# Editing a minibinder against RlmN

The target is the probable dual-specificity RNA methyltransferase RlmN from Anaerococcus.

Target sequence: MKDKLNDKSIKELEEIFTKEGYQKFRAKQVYRQIHVNKVNDFKLMSDLSKDMREKLSEKYDFPKMKVEKEFVSELDSTKKYLFSLADGNIIEAVFMDYDKRKTICISSQVGCRMGCKFCASTKNGRERNLSAGELIEEVYALERLNGDINNIVIMGIGEPLDNYENIRKFIEIITDEKGRNLSHRSITLSTSGLSPMIRKLADSGLDVNLAVSLHYADDDKRRKFMPIANKYSIESLMEATDYYLDRTKRRVSFEYVVIDGVNNLDSDVSNLTSLLKGKNVHINLIPLNPIEEFSYDRPKSTALRDFRDKLLKKKLNATIRKSMGSDIDASCGQLRNNYAR

Starting binder sequence: MEYRGYRVSLRLYRYQDFAFRRMYALILRIRRRGREYVAVGEQPHSYLRHFLREMREVFDELGDDLEELYRELEREVRRIFERLYGRNSPYYRR

Computed backbone of the complex, before any changes:
Amino acid sequence: MKDKLNDKSIKELEEIFTKEGYQKFRAKQVYRQIHVNKVNDFKLMSDLSKDMREKLSEKYDFPKMKVEKEFVSELDSTKKYLFSLADGNIIEAVFMDYDKRKTICISSQVGCRMGCKFCASTKNGRERNLSAGELIEEVYALERLNGDINNIVIMGIGEPLDNYENIRKFIEIITDEKGRNLSHRSITLSTSGLSPMIRKLADSGLDVNLAVSLHYADDDKRRKFMPIANKYSIESLMEATDYYLDRTKRRVSFEYVVIDGVNNLDSDVSNLTSLLKGKNVHINLIPLNPIEEFSYDRPKSTALRDFRDKLLKKKLNATIRKSMGSDIDASCGQLRNNYAR
Amino acid sequence: MEYRGYRVSLRLYRYQDFAFRRMYALILRIRRRGREYVAVGEQPHSYLRHFLREMREVFDELGDDLEELYRELEREVRRIFERLYGRNSPYYRR
């Protein structure tokens, strides 16, 4: 298996090229072709001699991504992609052009997380971490399809921070001013509450935005419905996010799937107030949409708005998340046909 | 649905996660005498075995002999998980 060059810093590339007998400026040429021109094939690096391109291709290659499916929304700018990796695994990615931002949501891990037949039919079907080079190529593949982007959301199957080292390397390269030059402020990393890794990220100097899957305002509910809460309490999580706020000067966003009668009670408002008031944080309220087949009674939609309004009265920064690409959700997976109808 | 004075609801929901990916939540509600018992299975946090454990805890709290109802709901929950994820998915097999 050949080594990859797209996950090398400019200094690492210079060291590799010097050992191969090339001048350092050749490393700068290749780095620019990879990260400015987004070339992933030595044949296309026309500023290198034919001999050099052949010799490099004998030792090195690039991660490969093939579009298996593209879903294009008719309601908004949203596009969803299923990419196949060289090992036959499938990953999801999303592109959105919204609110004057071109945002992509990229996978940092491979695994079966949805009931679609691609996930069930992949050759290995195993969870694994994406390499830094695969993360970089995921971004550039999306940019070749959709033009340059200016926001990245990094997601996983489980806990993205389990892939910390590849994500760290990815962020360092994608934000390098001599390459792709994306701002740290334009990158968001999600987590379900791996408290020690939040602290490690805070100390890293990466200074990216953090999105935390909270979903419940007390440990009894959270432990019942989110297994990670049995290892890391809300107290542990708040201590870690307070540390992150202090060290990075970045806002932390909390994700909250609202389940009427379960986590939107007055006690939940009180708990959220106690946990979050006065902090540089945001609460993203996520609606649940019943699947028609099992709907007995259409609940009023005011429960979500009422919860938001109560949080606003407590001076918490809460918003209801806008849905994106809702019409292309039905074009994926066997289950949507069986239950969404 | 009514069952011996219990009001039983098993409902499947969809939502979009932080990255706008389709996610599912399965919610069981059992109500009697003004009291409500709930089991919640949110993707990605709840495998089949986790939801069934919560469901058993709900039935243990109810304290009545409801084993026939439990078995019917268990069969439906297993069917839903199989349809959502497939038999080879970690969400079903784990």
């Amino acid at each position: 298996m050949k080594d990859k060059l797209n996950d090398k810093s400019i200094k690492e590339l210079e060291e590799i090229f010097t050992k191969e007998g090339y001048q350092k400026f050749r490393a700068k040429q290749v780095y620019r072709q990879i990260h400015v021109n987004k070339v992933n094939d030595f044949k296309l690096m026309s500023d290198l001699s034919k001999d050099m391109r052949e010799k490099l291709s004998e030792k090195y290659d690039f991660p490969k991504m093939k579009v298996e499916k593209e879903f294009v929304s008719e309601l908004d700018s949203t596009k969803k992609y299923l990419f196949s990796l060289a090992d036959g695994n499938i990953i999801e990615a999303v592109f959105m052009d919204y609110d004057k931002r071109k945002t992509i949501c990229i996978s940092s891990q491979v695994g079966c997380r949805m009931g679609c037949k691609f996930c069930a039919s992949t050759k290995n079907g195993r969870e694994r971490n994406l390499s830094a080079g695969e993360l970089i190529e995921e971004v550039y593949a999306l940019e070749r399809l959709n033009g340059d982007i200016n926001n990245i959301v990094i997601m996983g199957i489980g806990e993205p921070l389990d892939n910390y080292e590849n994500i760290r390397k990815f962020i360092e390269i994608i934000t390098d001013e001599k390459g792709r030059n994306l701002s740290h402020r334009s990158i968001t990393l999600s987590t379900s509450g791996l408290s020690p890794m939040i602290r490690k990220l805070a100390d890293s100097g990466l200074d990216v935005n953090l999105a935390v899957s909270l979903h419940y305002a007390d440990d009894d509910k959270r432990r019942k419905f989110m297994p990670i809460a049995n290892k890391y309490s809300i107290e542990s999580l708040m201590e870690a996010t307070d540390y992150y706020l202090d060290r990075t000067k970045r806002r932390v966003s909390f994700e909250y799937v609202v389940i009427d009668g379960v986590n939107n009670l007055d006690s939940d408002v009180s708990n959220l107030t106690s946990l979050l008031k006065g902090k540089n944080v945001h609460i993203n309220l996520i609606p649940l949409n019943p699947i028609e087949e099992f709907s007995y009674d259409r609940p009023k939609s005011t429960a979500l708005r009422d919860f938001r309004d109560k949080l606003l009265k407590k001076k918490l920064n809460a918003t209801i998340r806008k849905s994106m690409g809702s019409d292309i959700d039905a074009s994926c997976g066997q289950l949507r046909n069986n239950y969404a109808r | 649905m009514e069952y011996r004075g219990y009001r039983v609801s098993l409902r499947l929901y969809r939502y979009q996660d932080f990255a706008f990916r389709r996610m599912y939540a399965l919610i069981l509600r059992i109500r009697r005498r003004g009291r409500e018992y709930v089991a919640v299975g949110e993707q990605p946090h709840s495998y089949l075995r986790h939801f069934l454990r919560e469901m058993r805890e709900v039935f243990d709290e109810l304290g009545d002999d409801l084993e026939e109802l439990y078995r019917e709901l268990e069969r439906e929950v297993r069917r839903i998980f199989e349809r959502l994820y497939g038999r080879n998915s970690p969400y079903y097999r784990r």

Every structure and binding outcome here is computed rather than measured, so treat each as a plausible estimate.

Trial 1. Together, Tyr15Lys and Arg83Tyr sharply reduce predicted target engagement relative to the parent, meaning the best design so far, here the starting sequence. In the parent, binder Tyr15 rests against target Val257, Ile286 and Leu288, while binder Arg83 hydrogen-bonds to target Tyr339. The variant cannot be placed reliably on the target. Putting a charged lysine into a hydrophobic patch is a likely cause, though the two edits cannot be separated. Neither is kept.

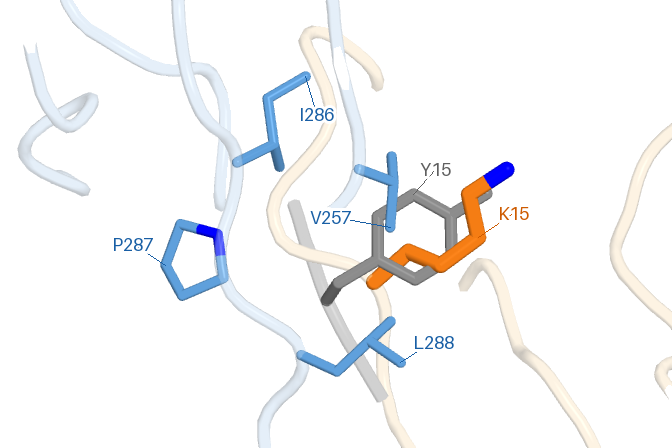
Tyr15Lys, with the old side chain in gray, the new one in orange, and target Val257, Ile286, Pro287 and Leu288 in blue. Here and below, any dashes link polar atoms that lie close in one sampled model; the discussion ignores those that don't recur across predictions.

Trial 2. If Val40Glu is applied to the binder, binding is predicted to go down. Val40 sits on strand 4 and touches the ring of target Phe225. The variant has no trustworthy bound structure, but glutamate probably pays to shed water beside that ring and gains little in return. Valine stays.

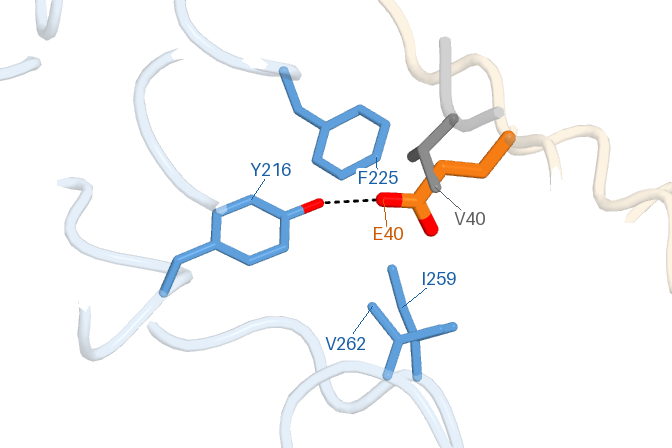
Val40Glu beside target Tyr216, Phe225, Ile259 and Val262.

Trial 3. In the Leu84Gln variant, the binder's modelled hold on the target is much weaker. The parent's Leu84, on helix 2, meets target Leu335, and with glutamine the binding arrangement becomes uncertain. A polar amide may spoil this greasy contact or unsettle the helix's packing within the binder. The edit is dropped.

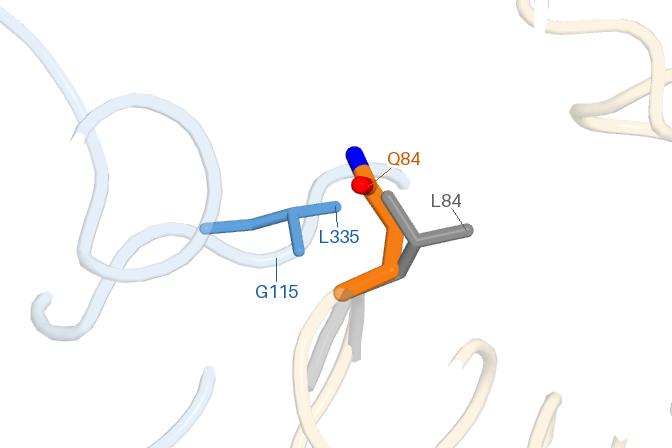
Leu84Gln, with the variant overlaid on the parent's pose, near target Gly115 and Leu335.

Trial 4. The combination of Val40Phe and Arg94Leu leaves predicted engagement far below the parent's. Before the edits, binder Val40 contacts target Phe225, and the binder's terminal Arg94 only grazes target Glu127. Afterward, no dependable complex emerges. Alongside trial 2, this suggests that position 40 suits a side chain both small and nonpolar, although Arg94Leu may share the blame. The parent stands.

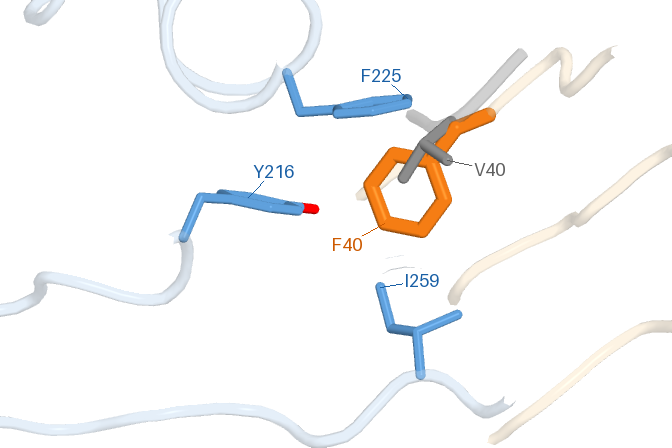
Val40Phe beside target Tyr216, Phe225 and Ile259.

Trial 5. If Leu10Phe and Arg83Met are applied, binding is expected to stay about flat. Binder position 10, on strand 2, only skims the target near Phe294 with either residue. On helix 2, Met83 trades arginine's hydrogen bond to target Tyr339 for nonpolar contact with target Leu335. That bond therefore looks dispensable, which adds to the suspicion around Tyr15Lys in trial 1. Neither edit is carried forward.

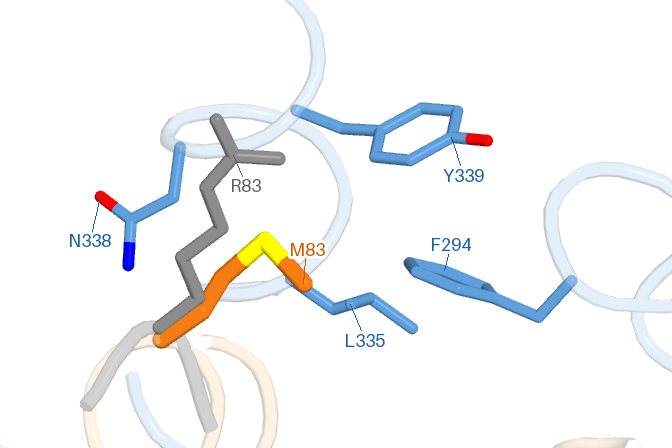
Arg83Met among target Phe294, Leu335, Asn338 and Tyr339.

Trial 6. In the variant with Arg14Ser and His45Tyr, the binder's predicted hold is stronger. Ser14 preserves strand 2's backbone hydrogen bond to target Asn289, which needs no long side chain. In a binder loop, His45 leans on target Met226; Tyr45 retains that contact and adds hydrogen bonds to target Ser213 and His215. Tyrosine's longer reach and hydroxyl offer a plausible explanation, though neither edit is tested alone. Elsewhere, binder Leu84 loses touch with target Leu335, so that contact alone may not explain trial 3. Both edits enter the parent.

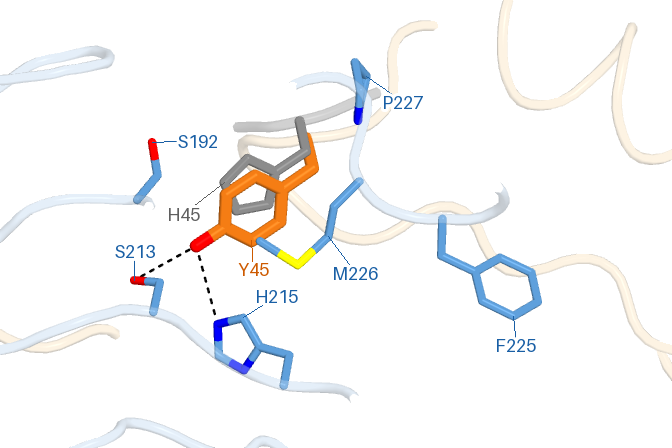
His45Tyr with target Ser213, His215, Met226 and their neighbors.

Trial 7. With Arg29Met, computed engagement is comparable to the parent's. Arg29, on strand 3, donates a hydrogen bond to the backbone of target Asp260, whereas methionine merely brushes that residue and target Val262. The bond may be worth little, or contacts gained elsewhere may offset its loss. Arginine remains.

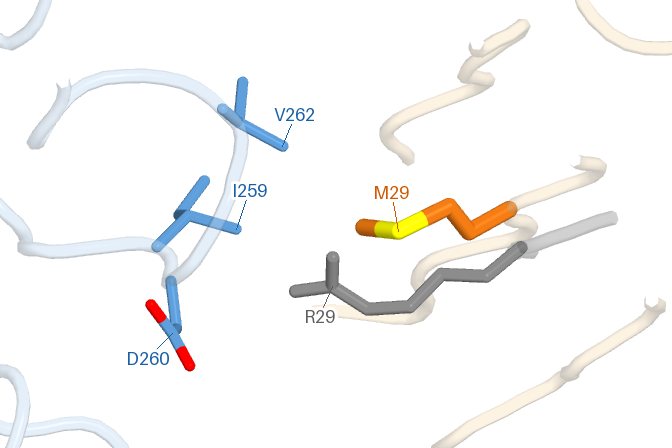
Arg29Met near target Ile259, Asp260 and Val262.

Trial 8. If Asp17Tyr and His50Met are introduced, predicted binding goes down. Binder Asp17 has a backbone hydrogen bond with target Arg321, which Tyr17 hardly reaches, while binder position 50 contacts target Pro227 either way. The binder also shifts, and its Phe18 leaves target Val153 and Thr188. A bulky ring at the end of strand 2 may displace the adjoining loop, but the methionine's role is unresolved. Both edits are discarded.

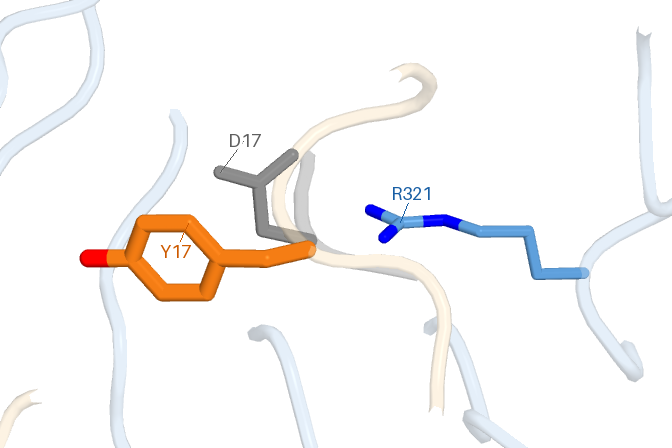
Asp17Tyr next to target Arg321.

Trial 9. In the Glu42Leu variant, the modelled grip on the target is stronger. Glu42, on strand 4, hydrogen-bonds to target Tyr216; leucine gives that up and settles against target His215. Binder Tyr45 also gains contact with target Ile228. Beside these rings, nonpolar packing seems to be worth more than a hydrogen bond from a charged group that is costly to remove from water. Leu42 joins the parent.

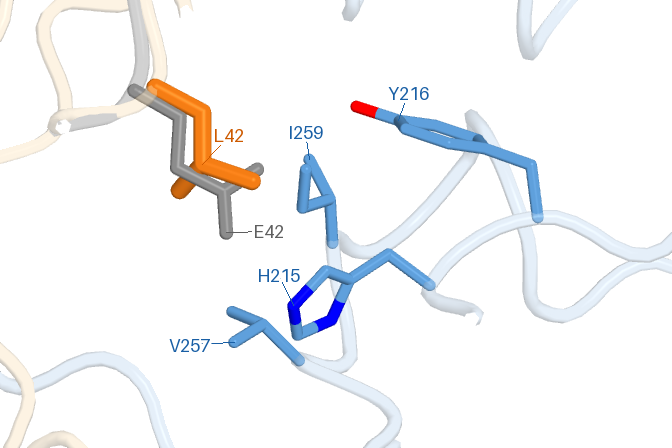
Glu42Leu among target His215, Tyr216, Val257 and Ile259.

Trial 10. Pro44Phe has little effect on predicted engagement. The loop proline makes only glancing contact with target Ile228, while phenylalanine lies against target Arg113 and Ile157. Next door, however, binder Tyr45 loses its hydrogen bond to target His215, so gain and loss may cancel. The parent keeps its proline.

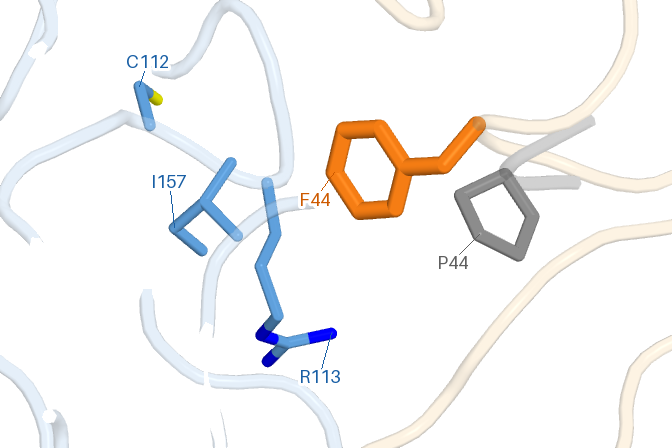
Pro44Phe near target Cys112, Arg113 and Ile157.

Trial 11. If the binder receives Ser14Asp and Tyr24Trp, computed binding stays roughly level. Asp14 makes the same backbone bond to target Asn289 as serine. On strand 3, Trp24 still touches target Met114 and Ile291 but lacks tyrosine's hydrogen bond to target Gln334. Binder Arg22 also loses its polar links to target Ser326 and Asp329. The preserved backbone pairing and aromatic packing appear sufficient, but neither edit is adopted.

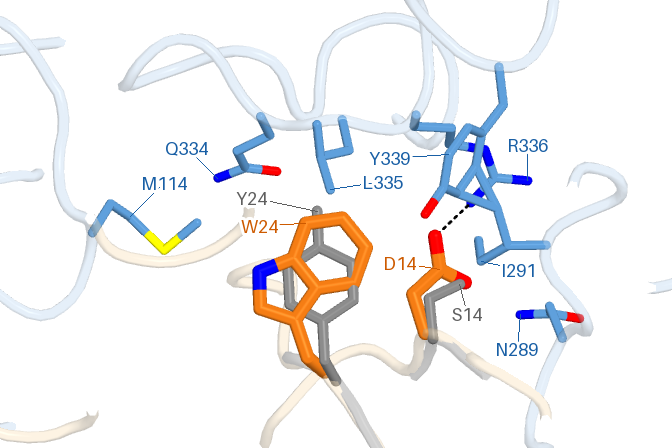
Tyr24Trp and Ser14Asp with target residues including Met114, Asn289, Ile291 and Gln334.

Trial 12. In the variant carrying Phe20Leu and Arg22Pro, both on strand 3, the predicted hold is weaker. Leu20 keeps phenylalanine's contacts with target Met96 and Met324 but misses target Arg321. The parent's Arg22 forms a salt bridge and a backbone hydrogen bond with target Asp329, plus hydrogen bonds with target Arg113 and Ser326. Proline simply rests against that aspartate. Either edit could contribute, and neither is retained.

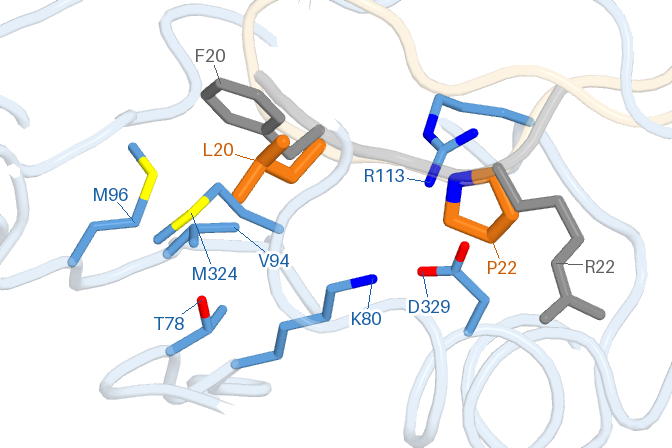
Arg22Pro and Phe20Leu with target residues including Met96, Arg113, Met324 and Asp329.

Trial 13. Arg22Pro on its own reduces predicted engagement relative to the parent. The backbone bond with target Arg113 survives this time, but the polar links to target Ser326 and Asp329 do not. Because trial 11 loses those links at no clear cost, proline probably does further harm: its ring restricts the backbone and may distort the strand. Binder Gln43 and Tyr45 lose hydrogen bonds too. Arg22 stays.

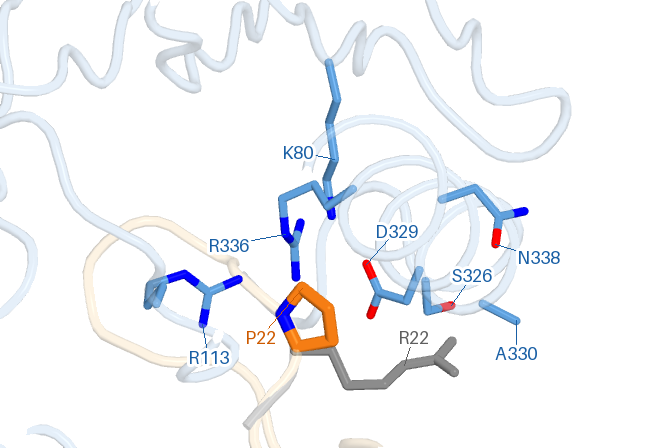
Arg22Pro with target Arg113, Ser326, Asp329, Ala330 and nearby residues.

Trial 14. If Glu54Gln is applied, binding is predicted to go up. Glu54, on helix 1, lies against target Phe225. Glutamine keeps that contact, touches target Lys224 and hydrogen-bonds to the lysine's backbone. The likely reason is that an amide can donate a hydrogen bond to a backbone carbonyl, which a carboxylate of nearly the same shape cannot. Gln54 is carried forward.

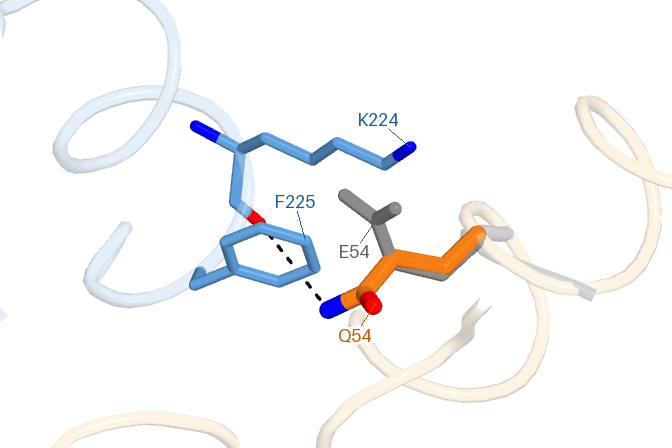
Glu54Gln beside target Lys224 and Phe225.

Trial 15. In the Arg79Met variant, the binder's computed hold is essentially unchanged. Neither side chain at this helix 2 position makes lasting contact with the target, which probably explains the indifference. The edit is not kept.

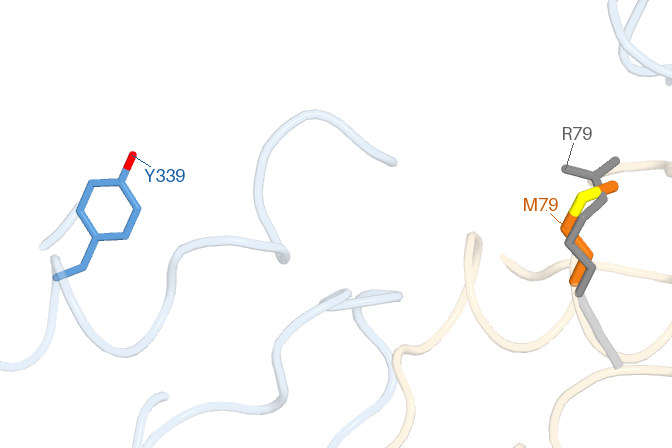
Arg79Met shown with target Tyr339.

The best design overall comes from trial 14. It carries Arg14Ser, Glu42Leu, His45Tyr and Glu54Gln, has a confidently modelled interface, and is predicted to bind far better than the starting sequence.

Final binder sequence: MEYRGYRVSLRLYSYQDFAFRRMYALILRIRRRGREYVAVGLQPYSYLRHFLRQMREVFDELGDDLEELYRELEREVRRIFERLYGRNSPYYRR

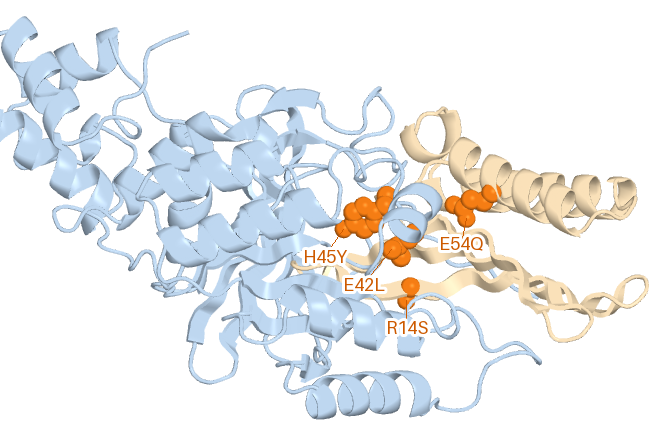
The whole final complex, with the target in pale blue, the binder in pale orange, and side chains that differ from the start as orange spheres.

For this target, the predictions favor a binder whose strand 2 pairs with the backbone of target Ile291 and Asn289 through positions 12 and 14, with some freedom in the side chain at 14. The binder's aromatic Tyr15, Phe18, Phe20 and Tyr24 supply packing, and tryptophan appears acceptable at 24. Along the target's stretch from Ser213 to Met226, the favored binder residues are a small hydrophobe at 40, leucine at 42, a hydrogen-bond donor such as glutamine at 54, and probably tyrosine at 45, which is introduced only alongside Ser14.

The predictions argue against proline at binder position 22, glutamate at 40 and glutamine in place of Leu84. Paired edits also cast doubt on a charge at 15 and bulky rings at 17 or 40. Replacing arginine with methionine at 29, 79 or 83 offers little expected benefit.